# A nanobody on the strands and loops of a bacterial nucleotidyltransferase

A leucine on one strand of the target lay within reach of three side chains from the starting nanobody. Around it were other hydrophobic residues, a loop carrying both positive and negative charge, and an acidic helix. The target was a bacterial protein of the nucleotidyltransferase family, or possibly one domain of it.

Target sequence: MLNQQLILPHKKINSFCQKWNVVEFALFGSVLRSDFNQSSDVDVLVTFAPDSQTSLFDLAQMQIELQEIFSRPVDLVEKSSLKNPYRKSEIIESALIVFQSENQL

Starting nanobody: QVQLVESGGGLVQAGGSLRLSCAASGSISSDNAWGWYRQAPGKQRELVATILNESYILYADSVKGRFTISRDNAKNTVYLQMNSLKPEDTAVYYCRHIDIGRTYPGSYWGQGTQVTVSS

Structure prediction before any mutation:
């Protein structure tokens, strides 16, 4: 299956989350599905701690780092930036958590 | 739609084992994942484990090494093998079925099964 070809680099994901104070890191979209292929982006959903002061420059740098980690294009979405309630619900309810820090739920 | 039935809960002594099951029926997407969550009295619901496949599994730190999540795709069923149970594992356990398909992405939740671990 195509999604079995993406090996999750757990150590690099953990280091990334610690560096950027990401409390929850999830995947969504085609990366989780059987139609994932060579041209597919990796869709990533990140959640920051409530008092985080993440800038647009930080998000751009995070996306660059994730593209290096996954060796392919990454669409980085911050949970708090989702404004459309239907799109927000669809993403959150179909995302798969692959890193979570303790006591942040 | 999808209906979920959890089973396997009950009362067990500390150090004992239980195996939870959750079966899905209805309109099940071929692209799906599962999770187990728990909620103790007076606490928020917390993640216990998630599984997409044998390469994509996450455990909460509090259960690593003691609990094992697995799935049987032919039966549309997820399992949680709980070993070395502690009183702090006492909670209502909920299975979560995650539709990852393009048409109706979303989650379904079971009604919950009580697990009680006596010291």

Every structure and change in binding described here was computed, and none was measured. Numbering runs sequentially along each chain and follows no antibody scheme. Residues belong to the binder unless identified as the target's. Each mutant was built from and compared with the reference, meaning the best design up to that point.

## CDR2 and the hydrophobic patch

Tyr56 to Phe, in CDR2, was predicted to favor binding. The tyrosine had rested against target Leu8 and Leu96 while hydrogen-bonding to the backbone of target Leu6. Phenylalanine gave up that bond, kept both leucine contacts, and also reached target Leu27, Leu32 and Val98. Binder Ala33 settled against target Leu96 as well. Burying a hydroxyl carries a cost, so removing it probably let the ring fit better among these nonpolar side chains. This mutant became the reference.

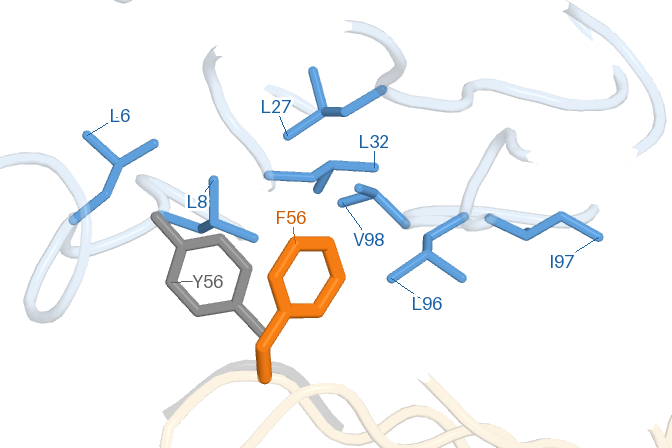
Tyr56 to Phe among target Leu6, Leu8, Leu27, Leu32, Leu96 and Val98, with the old side chain gray, the new one orange and target residues blue. Each close-up shows one of several predicted models, with close polar atoms joined by dashes; a bond that most other predictions lack is treated as absent in the text.

## CDR3, CDR1 and the charged surfaces

Grafting Asp99 to Glu and Arg102 to Lys onto the reference greatly loosened its predicted grip. Asp99 had only grazed target Ser94, whereas Arg102 had formed a salt bridge with target Asp35 and lain against target Arg33 despite their like charges. The mutant could not be placed reliably on the target. Both substitutions preserved charge, which suggests that length or shape mattered in at least one of these CDR3 positions.

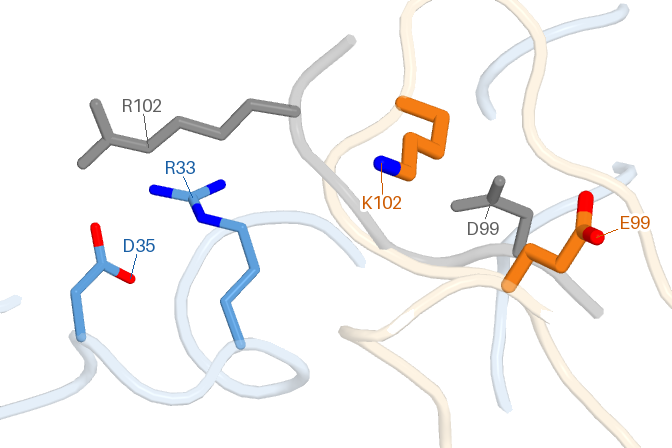
Asp99 to Glu and Arg102 to Lys, with target Arg33 and Asp35.

The Ser107 to Thr mutant was dropped, with far weaker predicted binding. Like serine, threonine touched target Glu93 and hydrogen-bonded to its backbone. Elsewhere, Arg96 lost its salt bridge to that glutamate, while Thr50 gained contact with target Leu96 and Asp61 with target Glu102. The added methyl may have disturbed the fit of CDR3 against the helix, but the contacts did not clearly account for so large a penalty.

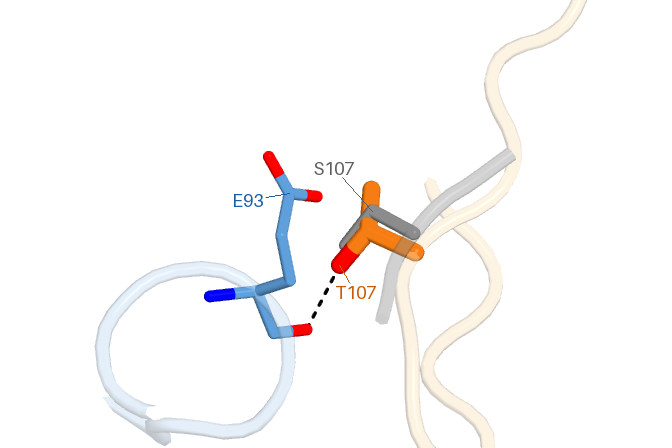
Ser107 to Thr beside target Glu93.

Compared with the reference, the mutant carrying Ala33 to Leu and Ile98 to Thr was expected to bind much more weakly. Ala33 in CDR1 had met target Leu96, and Ile98 in CDR3 had leaned on target Ser94. No dependable model of the new complex emerged. Leucine might have crowded a small space, or threonine might have removed useful nonpolar surface, and the pairing left both possibilities open.

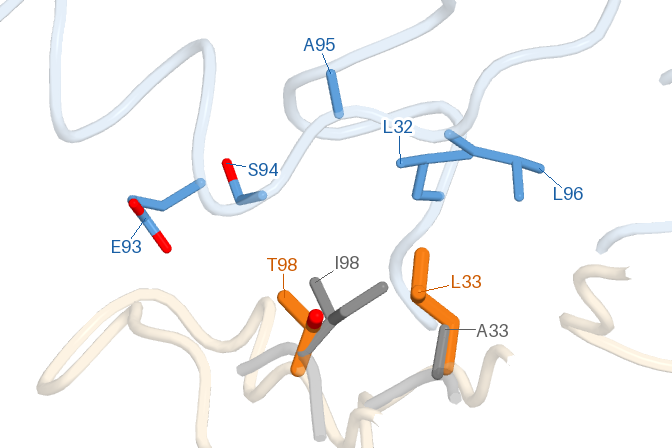
Ala33 to Leu and Ile98 to Thr near target Leu32, Ser94 and Leu96.

## CDR2 along the target strand

Leu58 to Phe had an essentially neutral influence on predicted binding, so the reference stood. Leucine had covered target Ile97 and Val98, and the larger ring extended that coverage to target Phe99 and Gln100. There appeared to be room for an aromatic side chain along this strand, although touching more of the target brought no clear benefit.

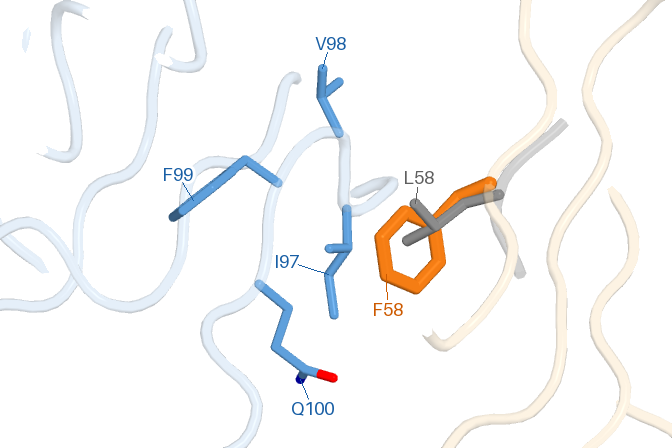
Leu58 to Phe along target Ile97, Val98, Phe99 and Gln100.

Introducing Phe56 to Gly together with Ile100 to Leu sharply weakened the modelled hold on the target. Glycine kept only a faint contact with target Leu8 out of the whole patch the ring had occupied. In CDR3, Leu100 retained target Leu32 but lost target Arg33. The binder also shifted, separating Leu52 from target Leu32 and breaking the salt bridge from Arg96 to target Glu93. Removing the ring was the more drastic chemical change, but its effect was not isolated.

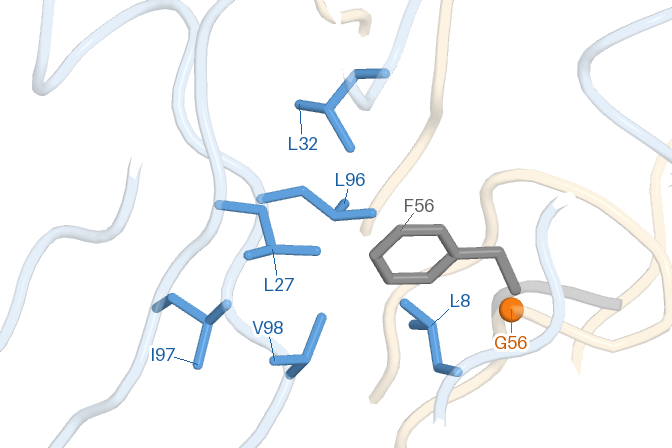
Phe56 to Gly among target Leu8, Leu27, Leu32, Leu96 and Val98.

## CDR3 between helix and loop

The Gly106 to Lys mutant was set aside, as it was predicted to bind far worse. Glycine had just brushed target Glu93 and Ser94. Lysine made only marginal contact with the glutamate and no salt bridge, while Arg96 lost its own bridge to that residue. Placing a positive charge near an acidic helix was evidently not enough to create a new ion pair.

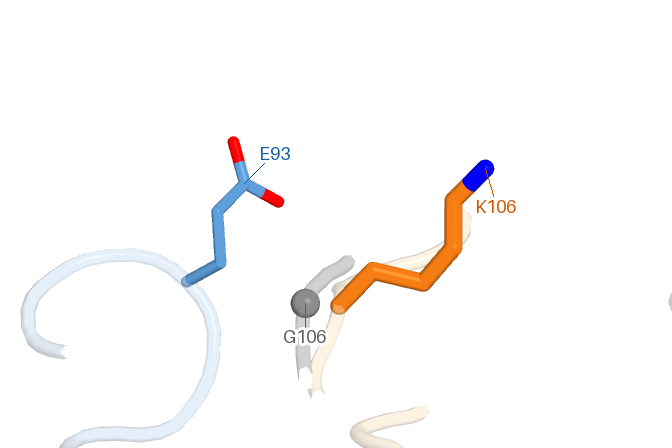
Gly106 to Lys near target Glu93.

With Arg102 to Lys and Ser107 to Arg, computed binding was much weaker than in the reference. The original residues had held two separate parts of the target, Asp35 in its loop and the backbone of Glu93 in its helix. The mutant's position was too uncertain for new contacts to be read. Lys102 had now appeared in two unfavorable pairs, but in neither could it be blamed alone.

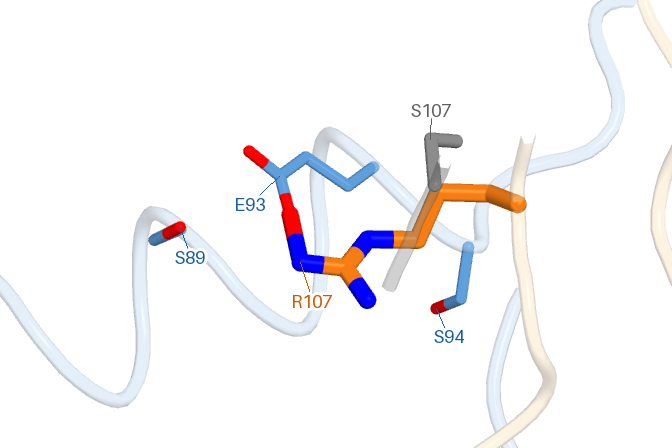
Ser107 to Arg near target Ser89, Glu93 and Ser94.

Arg102 to Glu, a charge reversal in CDR3, was predicted to disfavor binding. Arginine had paired with target Asp35 while sitting close to the positive target Arg33. Glutamate reversed the arrangement, bridging to the target arginine while sitting close to the negative aspartate. Either charge therefore met one attraction and one repulsion, and the result suggests that arginine had the better geometry for this compromise.

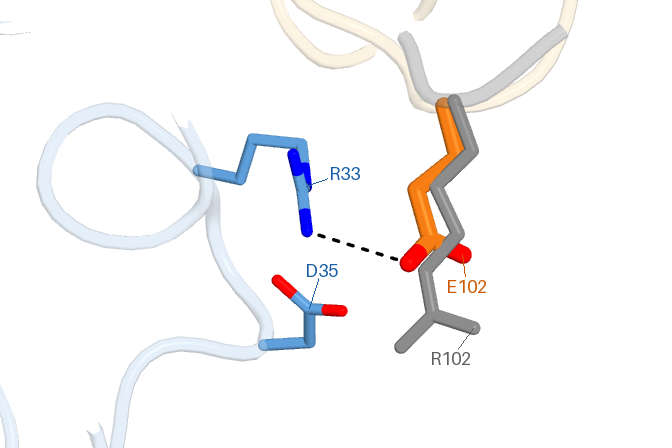
Arg102 to Glu with target Arg33 and Asp35.

## Around target Leu32, Arg33 and Ser34

Adding Thr50 to Ile and Gly101 to Tyr to the reference severely loosened its expected grip. Neither original residue had much contact: Thr50 in CDR2 skimmed target Ile97, and Gly101 in CDR3 skimmed target Arg33. Even so, the mutant had no trustworthy bound arrangement. A lightly touching residue can still matter through limited space or, especially for glycine, through the backbone shapes it allows.

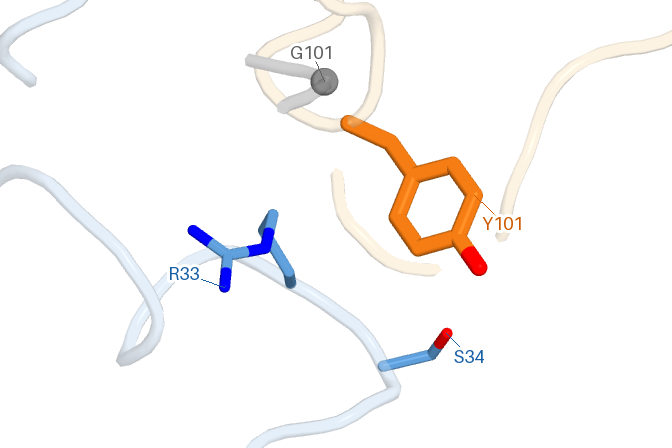
Gly101 to Tyr near target Arg33 and Ser34.

The Leu52 to Val mutant was discarded for a large loss of predicted binding. This CDR2 leucine had spanned target Leu32 and Leu96, and with valine the complex could not be modelled with confidence. Valine is also hydrophobic, but it is shorter and branches closer to the backbone, so it plausibly lacked the reach to join those two target residues.

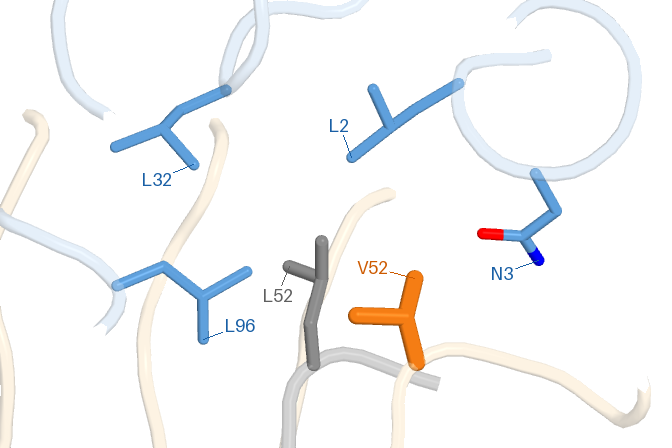
Leu52 to Val with target Leu2, Asn3, Leu32 and Leu96.

Set against the reference, Asp31 to Leu combined with Leu52 to Met was predicted to bind far less tightly. Asp31 in CDR1 had touched target Arg33 and hydrogen-bonded to both the backbone and the side chain of target Ser34. A leucine side chain cannot make those bonds, and methionine put a more flexible chain where Leu52 had met the two target leucines. Either could have contributed, and there was no reliable structure to help distinguish them.

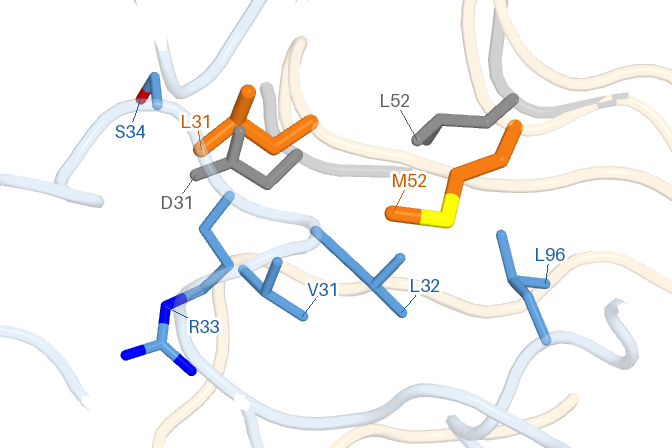
Asp31 to Leu and Leu52 to Met, laid onto the reference pose, with target Leu32, Arg33, Ser34 and Leu96.

## CDR3 beside target Glu93

Gly106 to His made little difference to predicted binding and was not carried forward. Histidine stayed at the fringe of target Glu93 and Ser94, as glycine had. The salt bridge from Arg96 to target Glu93 disappeared again, this time without an evident penalty. Position 106 thus did not strictly require glycine, and losing that bridge was unlikely to be the whole explanation for the Lys106 or Thr107 results.

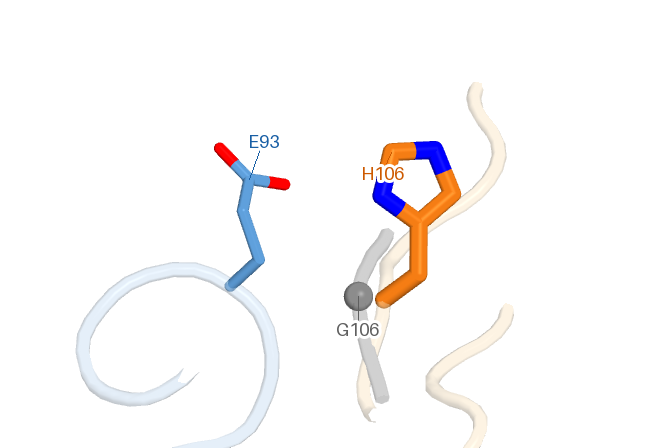
Gly106 to His near target Glu93.

Building Gly101 to Asn and Ser107 to Tyr into the reference greatly reduced its computed hold. Gly101 had lain at the edge of target Arg33, and Ser107 had bonded to the backbone of target Glu93. The new contacts could not be established. Threonine, arginine and tyrosine at position 107 had all accompanied large losses, consistent with a tight space, although only threonine was tried alone.

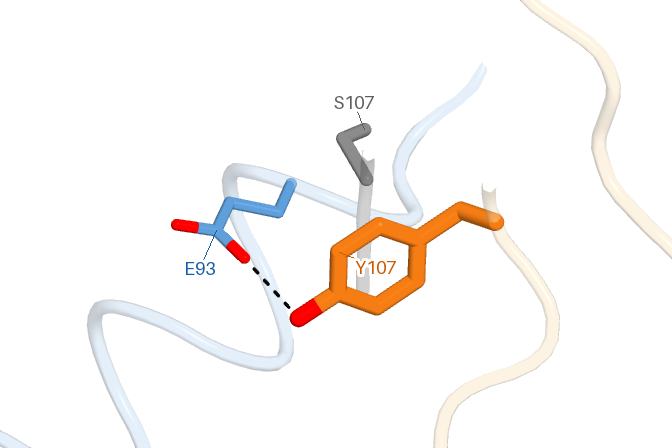
Ser107 to Tyr beside target Glu93.

## The target strand and the surrounding CDRs

The mutant pairing Leu58 to Phe with Ile100 to Val was a keeper, predicted to bind better, and became the reference. Phe58 kept target Ile97 and Val98 and added target Phe99. The smaller Val100 stayed on target Leu32 while releasing target Arg33. Since Phe58 alone had been neutral, the gain seemed to depend on valine, either by itself or together with the ring. The contacts did not show why trimming this side chain would help.

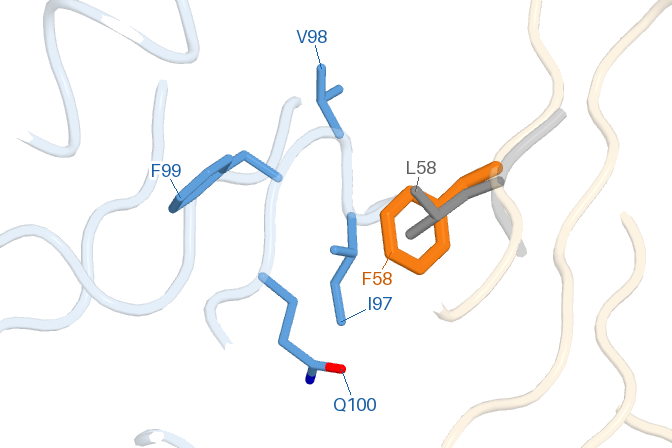
Leu58 to Phe beside target Ile97, Val98, Phe99 and Gln100.

Relative to this reference, the mutant with Ala33 to Thr and Phe58 to Tyr was expected to bind more weakly. Thr33 still met target Leu96, while Tyr58 gave up target Ile97 and hydrogen-bonded to the backbone of target Gln100. Further hydrogen bonds linked Thr50, Ile57 and Ser107 to target Ile97, His10 and Glu93, respectively. However, Leu52 left target Leu96, Phe56 left target Leu32, and Arg96 lost its bond to the backbone of target Glu93. The new polar contacts apparently did not repay those losses, perhaps because such groups must first shed water.

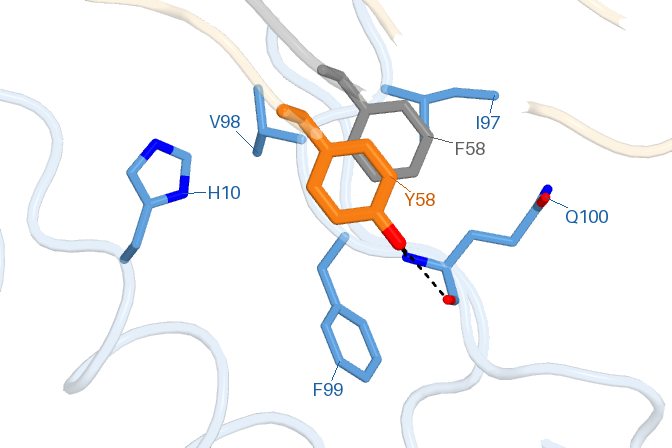
Phe58 to Tyr with target His10 and Ile97 through Gln100.

Arg96 to Phe, in CDR3, was predicted to disfavor binding strongly. Arginine had held target Glu93 by both a salt bridge and a backbone hydrogen bond, whereas phenylalanine found no consistent partner. Ser107 also lost its bond to that backbone, Leu52 parted from target Leu96, and Phe58 from target Ile97. New contacts through Thr50 and Ile57 did not compensate. The spread of these changes suggests that arginine helped seat the binder, beyond supplying a charge.

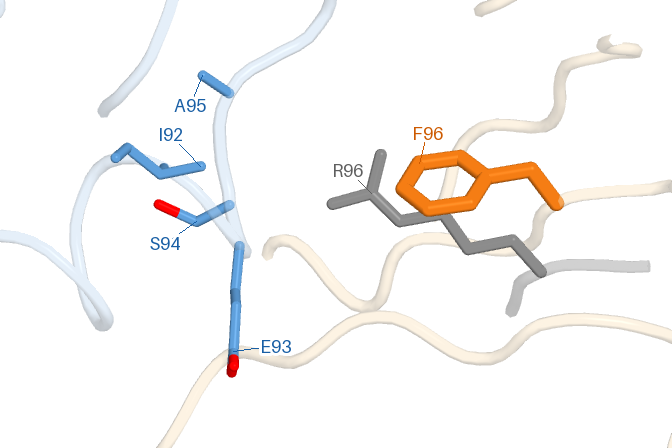
Arg96 to Phe near target Ile92, Glu93, Ser94 and Ala95.

Grafting Asp31 to Tyr and Gly101 to Trp onto the reference left its predicted grip much looser. Asp31 had fitted against target Arg33 and Ser34, hydrogen-bonding to the serine, and Gly101 had scarcely reached the arginine. No convincing bound structure was obtained. Two bulky rings may have crowded this loop, and the loss of the aspartate's bonds may also have mattered.

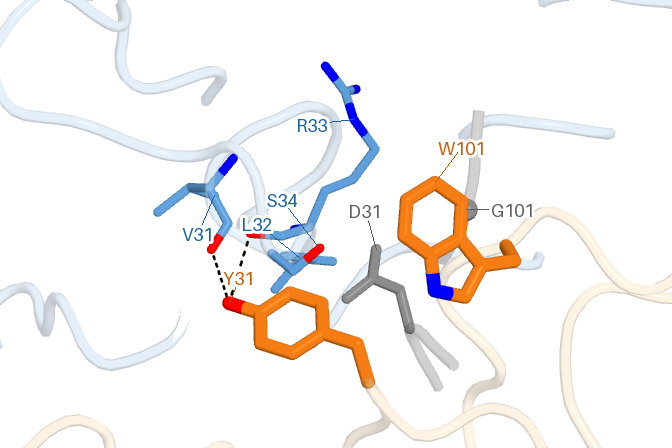
Asp31 to Tyr and Gly101 to Trp with target Val31, Leu32, Arg33 and Ser34.

The mutant with Phe58 to Met and Pro105 to Thr was dropped, its predicted binding far poorer. Methionine kept target Val98 but lost target Ile97 and Phe99. In CDR3, Thr105 only grazed target Glu90, on which proline had rested. Leu52 also lost target Leu96, which Thr50 now touched. Each substitution replaced a rigid ring with a more flexible residue and reduced packing, so either could have been costly.

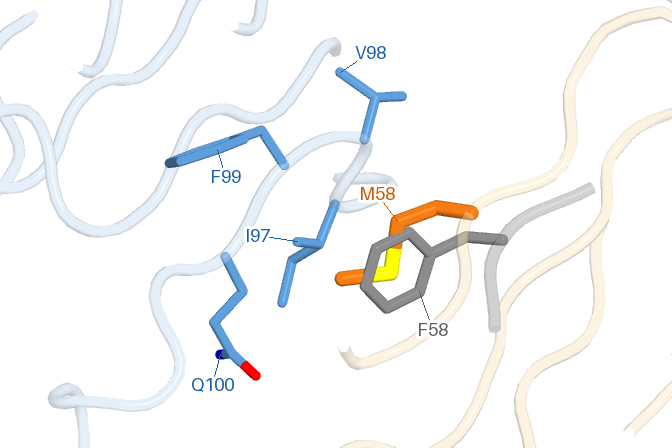
Phe58 to Met along target Ile97, Val98, Phe99 and Gln100.

## The whole interface

The best design overall carried Tyr56 to Phe, Leu58 to Phe and Ile100 to Val. It was predicted to bind far better than the starting nanobody, and its interface was modelled with confidence.

Final nanobody: QVQLVESGGGLVQAGGSLRLSCAASGSISSDNAWGWYRQAPGKQRELVATILNESFIFYADSVKGRFTISRDNAKNTVYLQMNSLKPEDTAVYYCRHIDVGRTYPGSYWGQGTQVTVSS

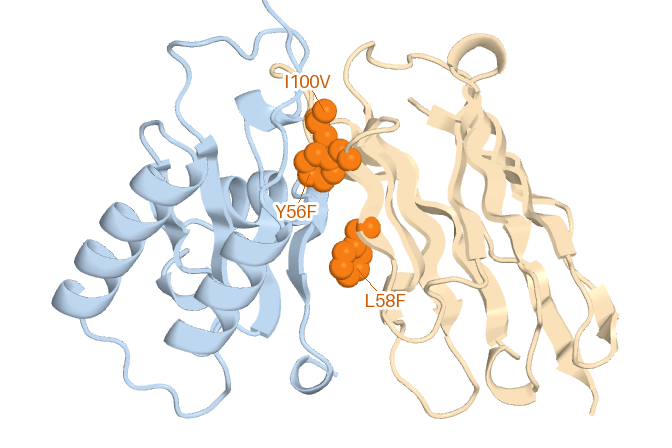
The final complex, with the target pale blue, the binder pale orange, and the substituted Phe56, Phe58 and Val100 side chains as orange spheres.

The predictions favored a hydrophobic CDR2 face, with phenylalanine at position 56 among the target's leucines and leucine at 52 spanning target Leu32 and Leu96. Phenylalanine at 58, along target Ile97 to Phe99, was favored in combination with valine at 100. Around this center, the preferred polar residues were Asp31 for target Ser34, Arg102 for target Asp35, and Arg96 and the small Ser107 for target Glu93.

The predictions argued against valine at 52, phenylalanine at 96, glutamate at 102, lysine at 106 and threonine at 107. Evidence from paired substitutions also counselled caution in replacing Asp31, Ala33, Gly101 or Pro105. Overall, they favored closely fitted nonpolar packing with the existing polar partners preserved, over extra bulk or additional hydrogen bonds.